An antibody at this site has to reconcile charge with grease. The target, a helix-turn-helix transcriptional regulator from Oscillospiraceae, presents acidic D24, E27 and D59 beside nonpolar L20, L28, A57 and L58.

Target sequence: MKSHESFGKLVRAYRKSHHLSQQDMAELCNVSICYYQRIEHGKANLGLDLAIYIAAALDISLDELKQNVHVLPLLFV

Starting Fv: VH: EVQLVESGGGLVQPGGSLRLSCAASGFTISDYYIHWVRQAPGKGLEWVAYIYLGDGNTYYADSVKGRFTISADTSKNTAYLQMNSLRAEDTAVYYCARNLIVGGIPIRALEYWGQGTLVTVSS VL: DIQMTQSPSSLSASVGDRVTITCRASQSIPRYLAWYQQKPGKAPKLLIYSANTLQSGVPSRFSGSRSGTDFTLTISSLQPEDFATYYCQQSFRRPFTFGQGTKVEIK

Predicted starting complex, target first:
């Protein structure tokens, strides 16, 4: 599973557990509703700064993302 | 200089209506969230509603939902609170307020406030 | 709705005292907590936003801290101009509720 797909699942689970709408999440993440929907569905290639901003804004731990990252693809640059 | 000036408060009977105005200067309201916050005499602050004119989104506290309508006229740089079916518990000073922006990011905190306008609902 | 419970409701302190006001949220609100100061007959003034960030122009004797759902406003050395009522407000979920306020009186 790619990191942005894992991140999308993480923010979706967070949203559902807190009974928030996608519009609420877009406002909290400081992105458009359309871009938030892409993030949540794992279709956005968001940068590190935005991912950290979202995690800090929502008190989300990013540790779970480490379990799903394939390190070998990061070494092929 | 950023300024918000409320007007339109007064004495009204229960069941009556009143429209408050929040005239803004020094910024364009369409780029911000405009909130209404009220304070009953001798009591604490109560959040009432906000509007964001960029997308037209509004939200109301349950205590006023269905009775109050927040709107704005961008050509006059003014927000409005239409209050219908007024009750004694709506008696308060009504403030309008604008959110903070830091580094281009809207922050959910109220940086600028007007002076308030008193609404008294009494027989 | 998220309830914000402030304590104490009022306090008396001397100039130079360290003053601590606590605000507890009934559920998680991450850092979406602001502190306001209100003097009699005036509109509130923003002191702290995002739990612990000092608003521009606010004296550095004011600070905010967070532990879970407990939030603290601290005035490190109370000044005569700090006589006021202080409110916290959460802005995580609508409605954006305020605490009931804390009145700070100078002895």
């Amino acid at each position: 599973m790619k990191s942005h797909e894992s991140f999308g699942k993480l923010v979706r689970a967070y949203r559902k557990s807190h009974h928030l709408s996608q519009q609420d999440m877009a406002e909290l993440c400081n992105v458009s509703i359309c871009y938030y929907q892409r993030i949540e569905h794992g279709k956005a290639n968001l940068g590190l700064d935005l991912a950290i901003y979202i995690a800090a804004a929502l008190d989300i731990s990013l540790d779970e993302l480490k379990q799903n990252v394939h390190v070998l693809p990061l070494l092929f640059v | 200089e950023v300024q918000l000036v409320e007007s339109g408060g007064g004495l009204v009977q229960p069941g009556g209506s009143l429209r408050l105005s929040c005239a803004a200067s020094g910024f364009t309201i369409s780029d911000y969230y405009i909130h209404w916050v009220r304070q009953a005499p001798g009591k604490g602050l109560e959040w009432v509603a906000y509007i964001y004119l960029g997308d037209g989104n509004t939200y109301y506290a349950d205590s006023v939902k269905g009775r109050f309508t927040i709107s704005a006229d961008t050509s006059k740089n003014t927000a409005y609170l239409q209050m219908n079916s007024l009750r004694a518990e709506d008696t308060a000073v009504y403030y309008c307020a604008r959110n903070l922006i830091v580094g281009g990011i809207p922050i959910r905190a109220l940086e600028y406030w007007g002076q308030g306008t008193l609404v008294t609902v009494s027989s | 709705d998220i309830q914000m419970t402030q304590s104490p409701s009022s306090l008396s302190a001397s100039v130079g005292d360290r003053v601590t006001i606590t605000c507890r949220a009934s559920q998680s609100i991450p850092r979406y907590l602001a502190w306001y100061q209100q003097k009699p007959g005036k509109a509130p003034k923003l002191l702290i936003y995002s739990a612990n960030t000092l608003q521009s122009g606010v004296p550095s004797r004011f600070s905010g801290s967070r532990s879970g759902t407990d939030f603290t406003l601290t005035i490190s050395s109370l000044q005569p101009e700090d006589f006021a009522t202080y409110y916290c407000q959460q802005s995580f979920r609508r409605p954006f509720t305020f605490g009931q306020g804390t009145k700070v009186e100078i002895k």

Binder residues are marked heavy or light, unmarked residues are the target's, and numbering is sequential along each chain. However plausible, the structures and binding effects here are computed, not measured. Each mutant is built on and compared with the incumbent, the best design so far.

Once light R31T and light Y32D are introduced, the predicted interaction weakens sharply. In the starting design, light R31 grazes A56 and A57, while light Y32 rests on L28 and A57 and hydrogen-bonds to the A57 backbone. The mutant cannot be placed reliably. Aspartate probably suits that nonpolar patch poorly, though either substitution could be responsible.

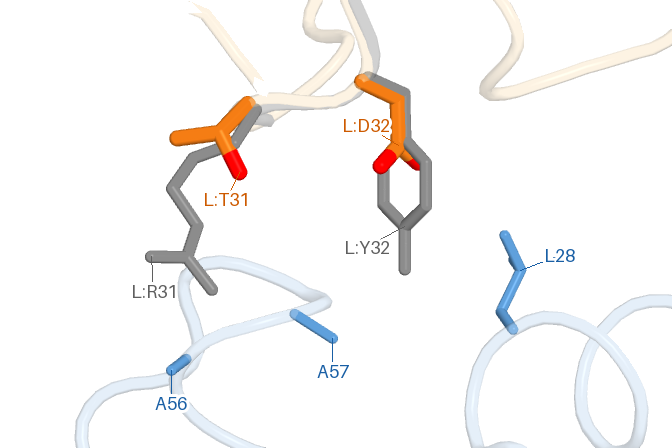
Light Y32D and R31T near L28, A56 and A57, laid onto the earlier pose, with old side chains gray, new ones orange and target residues blue. Dashes in these pictures mark polar contacts in a single prediction; the text follows the consensus of the predictions, so the two can differ.

On this prediction, heavy R108N with light P30G would make binding much weaker. Heavy R108 forms a salt bridge with E27 and lies against L28, and light P30 sits on L58 and D59. Asparagine lacks the charge and reach, glycine lacks the ring, and no dependable pose emerges.

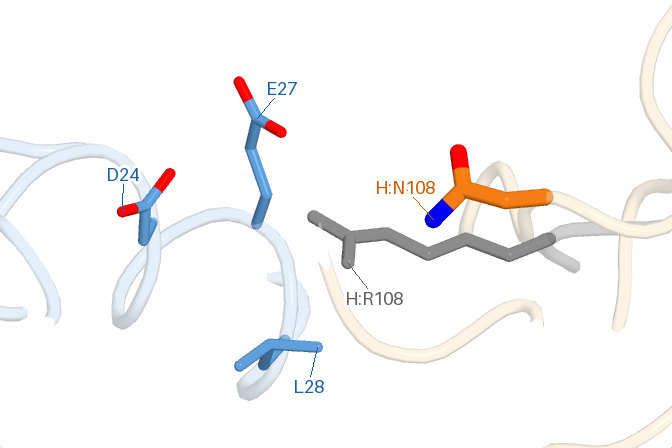
Heavy R108N laid onto the earlier pose, with D24, E27 and L28.

With light P30Q and light R94G in place, modelled binding falls steeply. Glycine cannot keep light R94's salt bridges to D24 and E27, while flexible glutamine replaces the compact proline against L58 and D59. The pose is again uncertain, and the two effects cannot be separated.

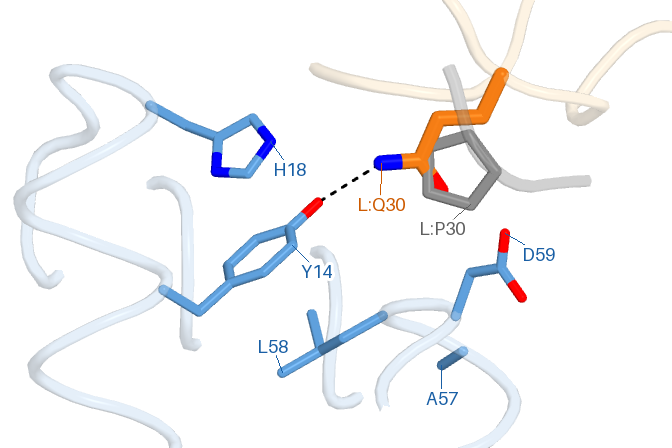
Light P30Q with Y14, H18, A57, L58 and D59.

Once light Y32M is introduced, the computed interaction weakens. Methionine only brushes L28 and A57, giving up tyrosine's packing and backbone hydrogen bond. Being hydrophobic appears insufficient here.

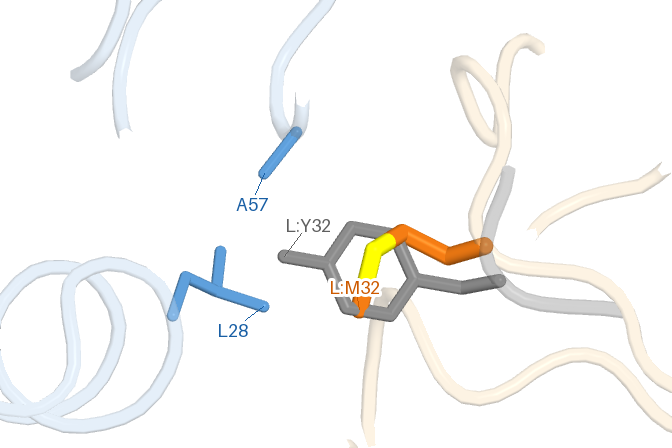
Light Y32M beside L28 and A57.

On this prediction, light R93N would make binding stronger. Arginine only lies against L20, whereas asparagine keeps that contact and hydrogen-bonds to the H18 backbone, a plausible fit for a short amide. Elsewhere, light R94 loses its salt bridge to E27, but heavy Y33 and heavy P106 settle against that glutamate, the tyrosine adding a hydrogen bond. This mutant becomes the incumbent.

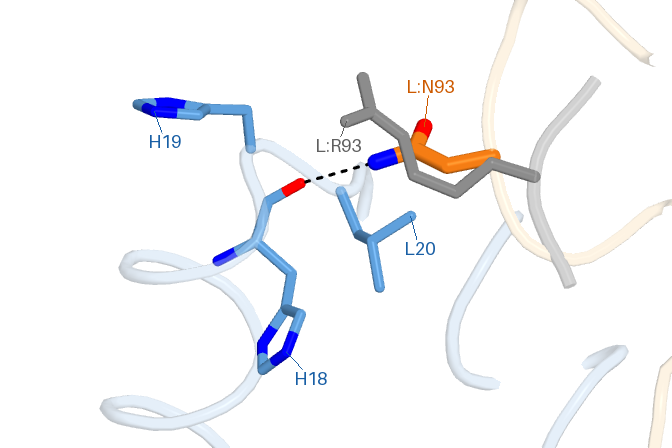
Light R93N beside H18, H19 and L20.

With heavy R108G and light R94K in place, predicted binding drops heavily. In the incumbent, heavy R108 bridges both D24 and E27, and light R94 bridges D24. Lysine retains a positive charge, but glycine removes an entire side chain from the acidic patch, which may explain why no convincing pose is found.

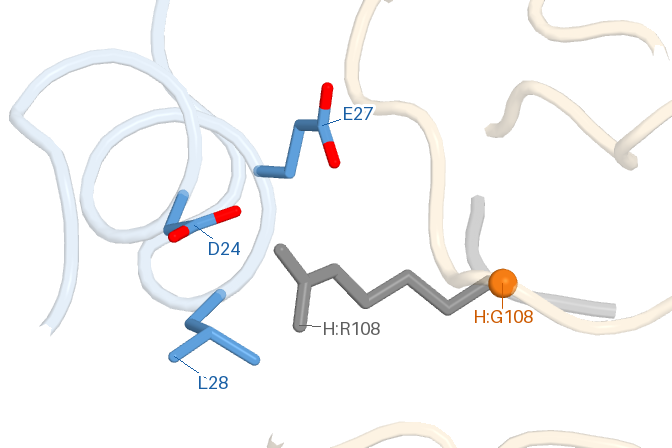
Heavy R108G laid onto the earlier pose, with D24, E27 and L28.

Once light S28K and light P30S are introduced, the modelled interaction weakens greatly. Light S28 skims D59, yet lysine finds no lasting partner despite its complementary charge. The new serine hydrogen-bonds to the A57 backbone, but proline's packing on L58 and D59 disappears, as does light R31's on Y53. The added bond seems poor compensation.

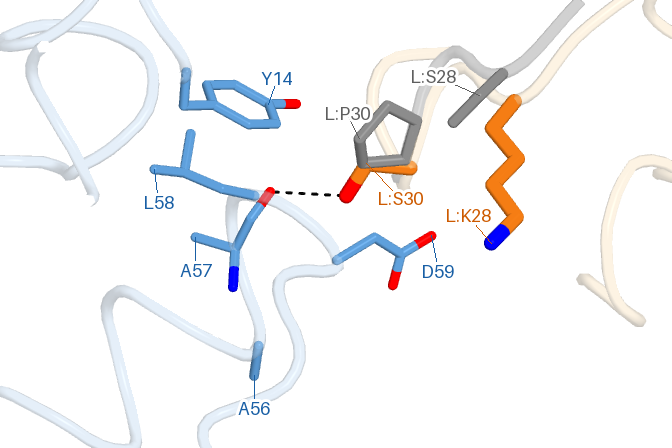
Light P30S and S28K with Y14, A56, A57, L58 and D59.

On this prediction, heavy N57D with heavy V102Y would make binding stronger. Heavy position 57 has no stable target contact either way, and the tyrosine just reaches N30, which valine does not. So little contact hardly explains the gain. Both substitutions pass into the incumbent.

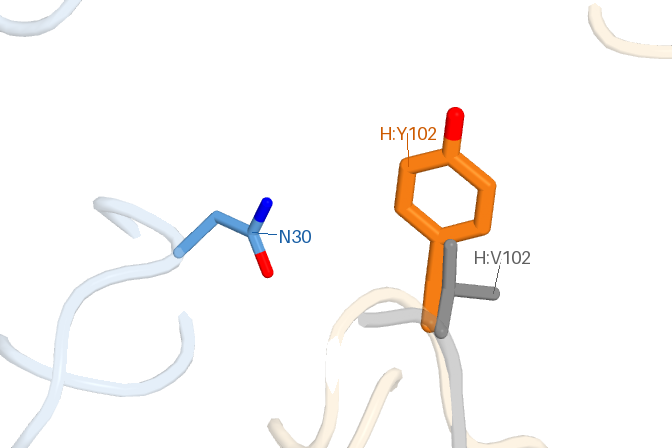
Heavy V102Y beside N30.

With heavy R108H and light P30N in place, computed binding falls sharply. The antibody adopts a different pose, with histidine grazing C34 and asparagine grazing E27. Shorter and mostly neutral, histidine is an unlikely substitute for arginine at D24 and E27, but proline's packing is lost too.

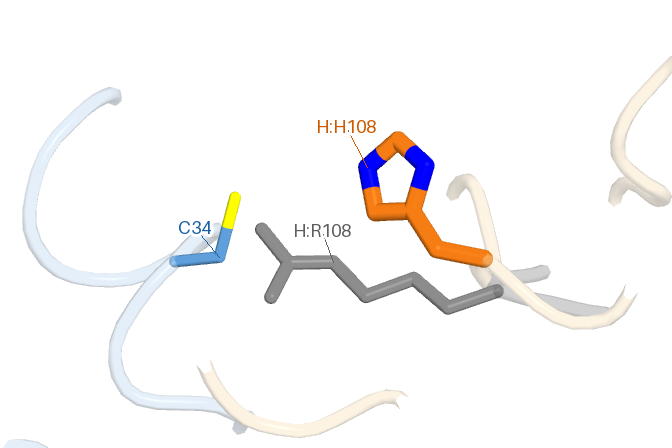
Heavy R108H near C34, with the old binder laid onto the new pose.

Once heavy Y52K and light S28P are introduced, the predicted interaction weakens. Heavy Y52 leans on Q23, which lysine scarcely meets, and proline loses serine's faint contact with D59. Losing the ring's broad face is the likelier cause.

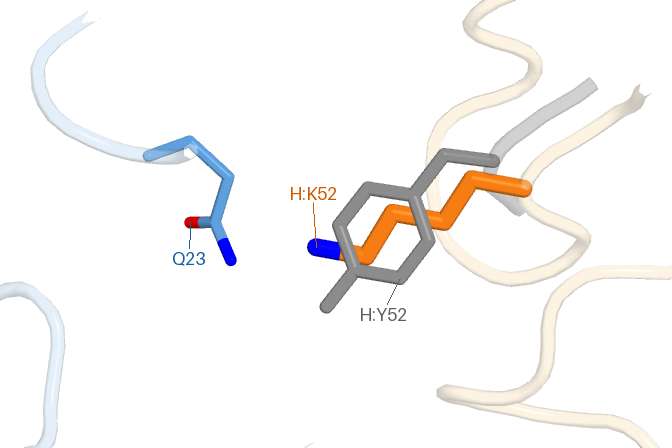
Heavy Y52K beside Q23.

On this prediction, the reversion heavy Y102V together with light R31K would make binding weaker. Valine gives up the slight contact with N30. Light R31 now hydrogen-bonds to Y53 and packs against Y53 and A57, none of which lysine sustains. This suggests that arginine's flat guanidinium offers more than charge, although the reversion may contribute.

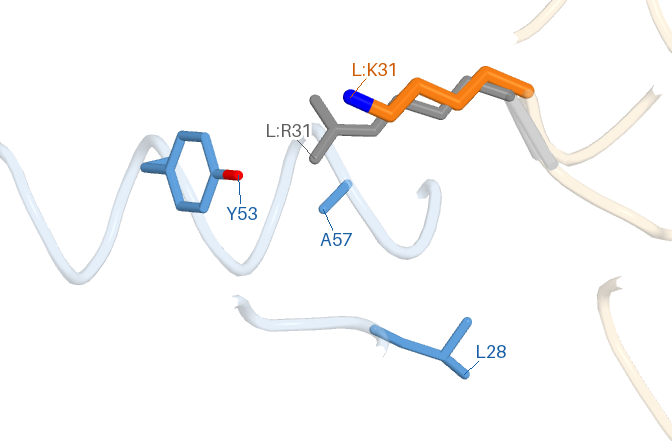
Light R31K with L28, Y53 and A57.

With heavy I29L and light Y32F in place, modelled binding rises. Heavy position 29 stays off the target. Phenylalanine gives up tyrosine's hydrogen bonds, by now to the backbones of both L28 and A57, but keeps the packing and extends it to L58. The ring may matter more than the hydroxyl, though its effect is not isolated. The incumbent takes both substitutions.

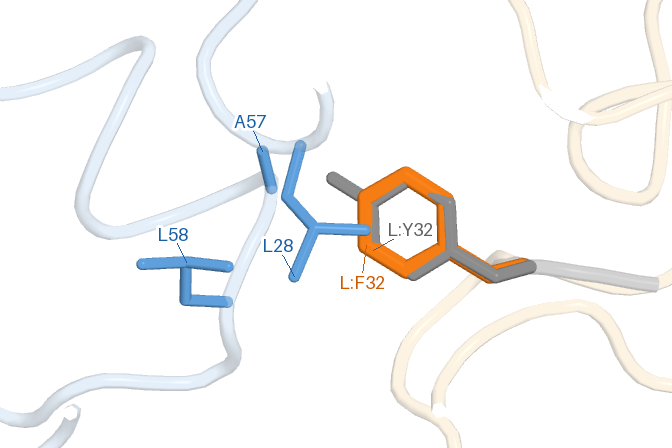
Light Y32F against L28, A57 and L58.

Once heavy Y102A and light F32L are introduced, the computed interaction weakens greatly. Alanine still brushes N30, but leucine holds only L28, losing A57 and L58, and light N93 no longer packs against L20. As with methionine, an aliphatic side chain seems unable to cover the patch that a ring spans.

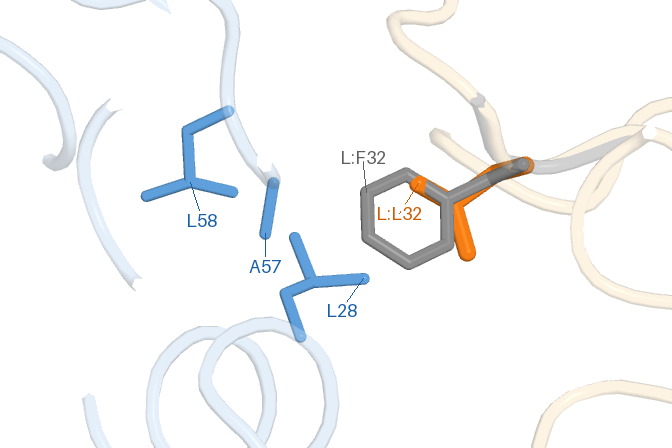
Light F32L with L28, A57 and L58.

On this prediction, heavy I107Q with light S91I would leave binding about the same. Glutamine turns a glancing contact with N30 into a hydrogen bond, while light position 91 stays marginal to L28. The bond may only repay the cost of shedding water, or the substitutions may offset each other. The incumbent stands.

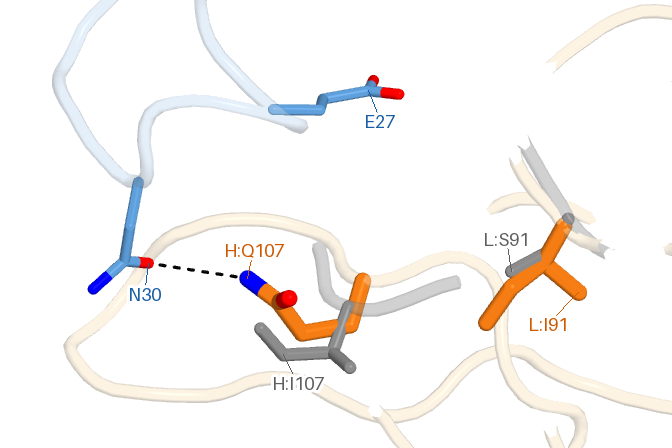
Heavy I107Q and light S91I with E27 and N30.

With heavy Y33S and light R31G in place, predicted binding falls steeply. Heavy Y33 loses its hydrogen bond and packing with E27, and light R31 its hold on Y53 and A57. Both replacements are presumably too small to reach.

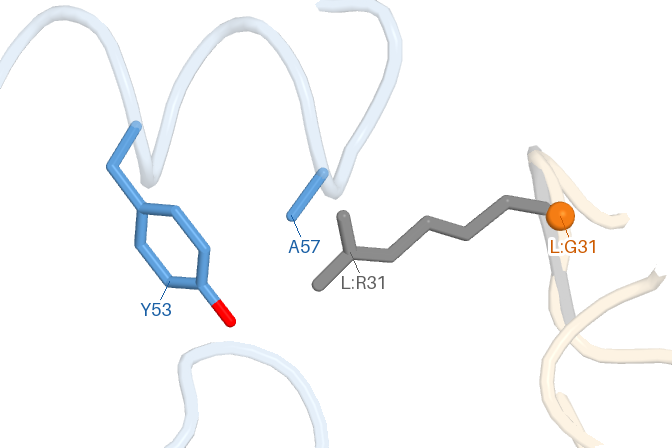
Light R31G with Y53 and A57.

The best design carries heavy I29L, N57D and V102Y with light Y32F and R93N. Its interface is modelled confidently, and its predicted binding is far stronger than at the start.

Final Fv: VH: EVQLVESGGGLVQPGGSLRLSCAASGFTLSDYYIHWVRQAPGKGLEWVAYIYLGDGDTYYADSVKGRFTISADTSKNTAYLQMNSLRAEDTAVYYCARNLIYGGIPIRALEYWGQGTLVTVSS VL: DIQMTQSPSSLSASVGDRVTITCRASQSIPRFLAWYQQKPGKAPKLLIYSANTLQSGVPSRFSGSRSGTDFTLTISSLQPEDFATYYCQQSFNRPFTFGQGTKVEIK

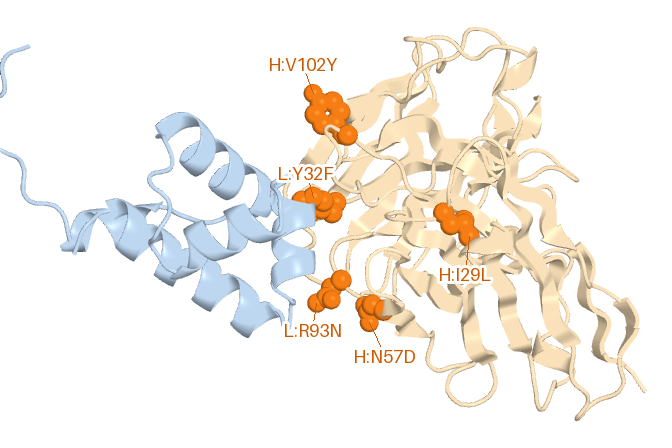
The final complex, target pale blue and binder pale orange, with side chains that differ from the start as orange spheres.

The predictions favor arginines facing the acids: heavy R108 at D24 and E27, light R94 at D24 and, though never varied, light R66 at D59. For the nonpolar surface they favor an aromatic ring at light 32, phenylalanine in the best design, over L28, A57 and L58, with compact light P30 alongside. Light F92, also never varied, covers Y14, H18, L20 and L28.

Around this core they favor a short amide at light 93 for the H18 backbone, arginine at light 31 for Y53, and tyrosines at heavy 33 and 52 for E27 and Q23. Most of this evidence comes from paired substitutions. It argues against shortening the contact arginines, replacing light P30, putting an acid or aliphatic chain at light 32, or trading close packing for a lone hydrogen bond.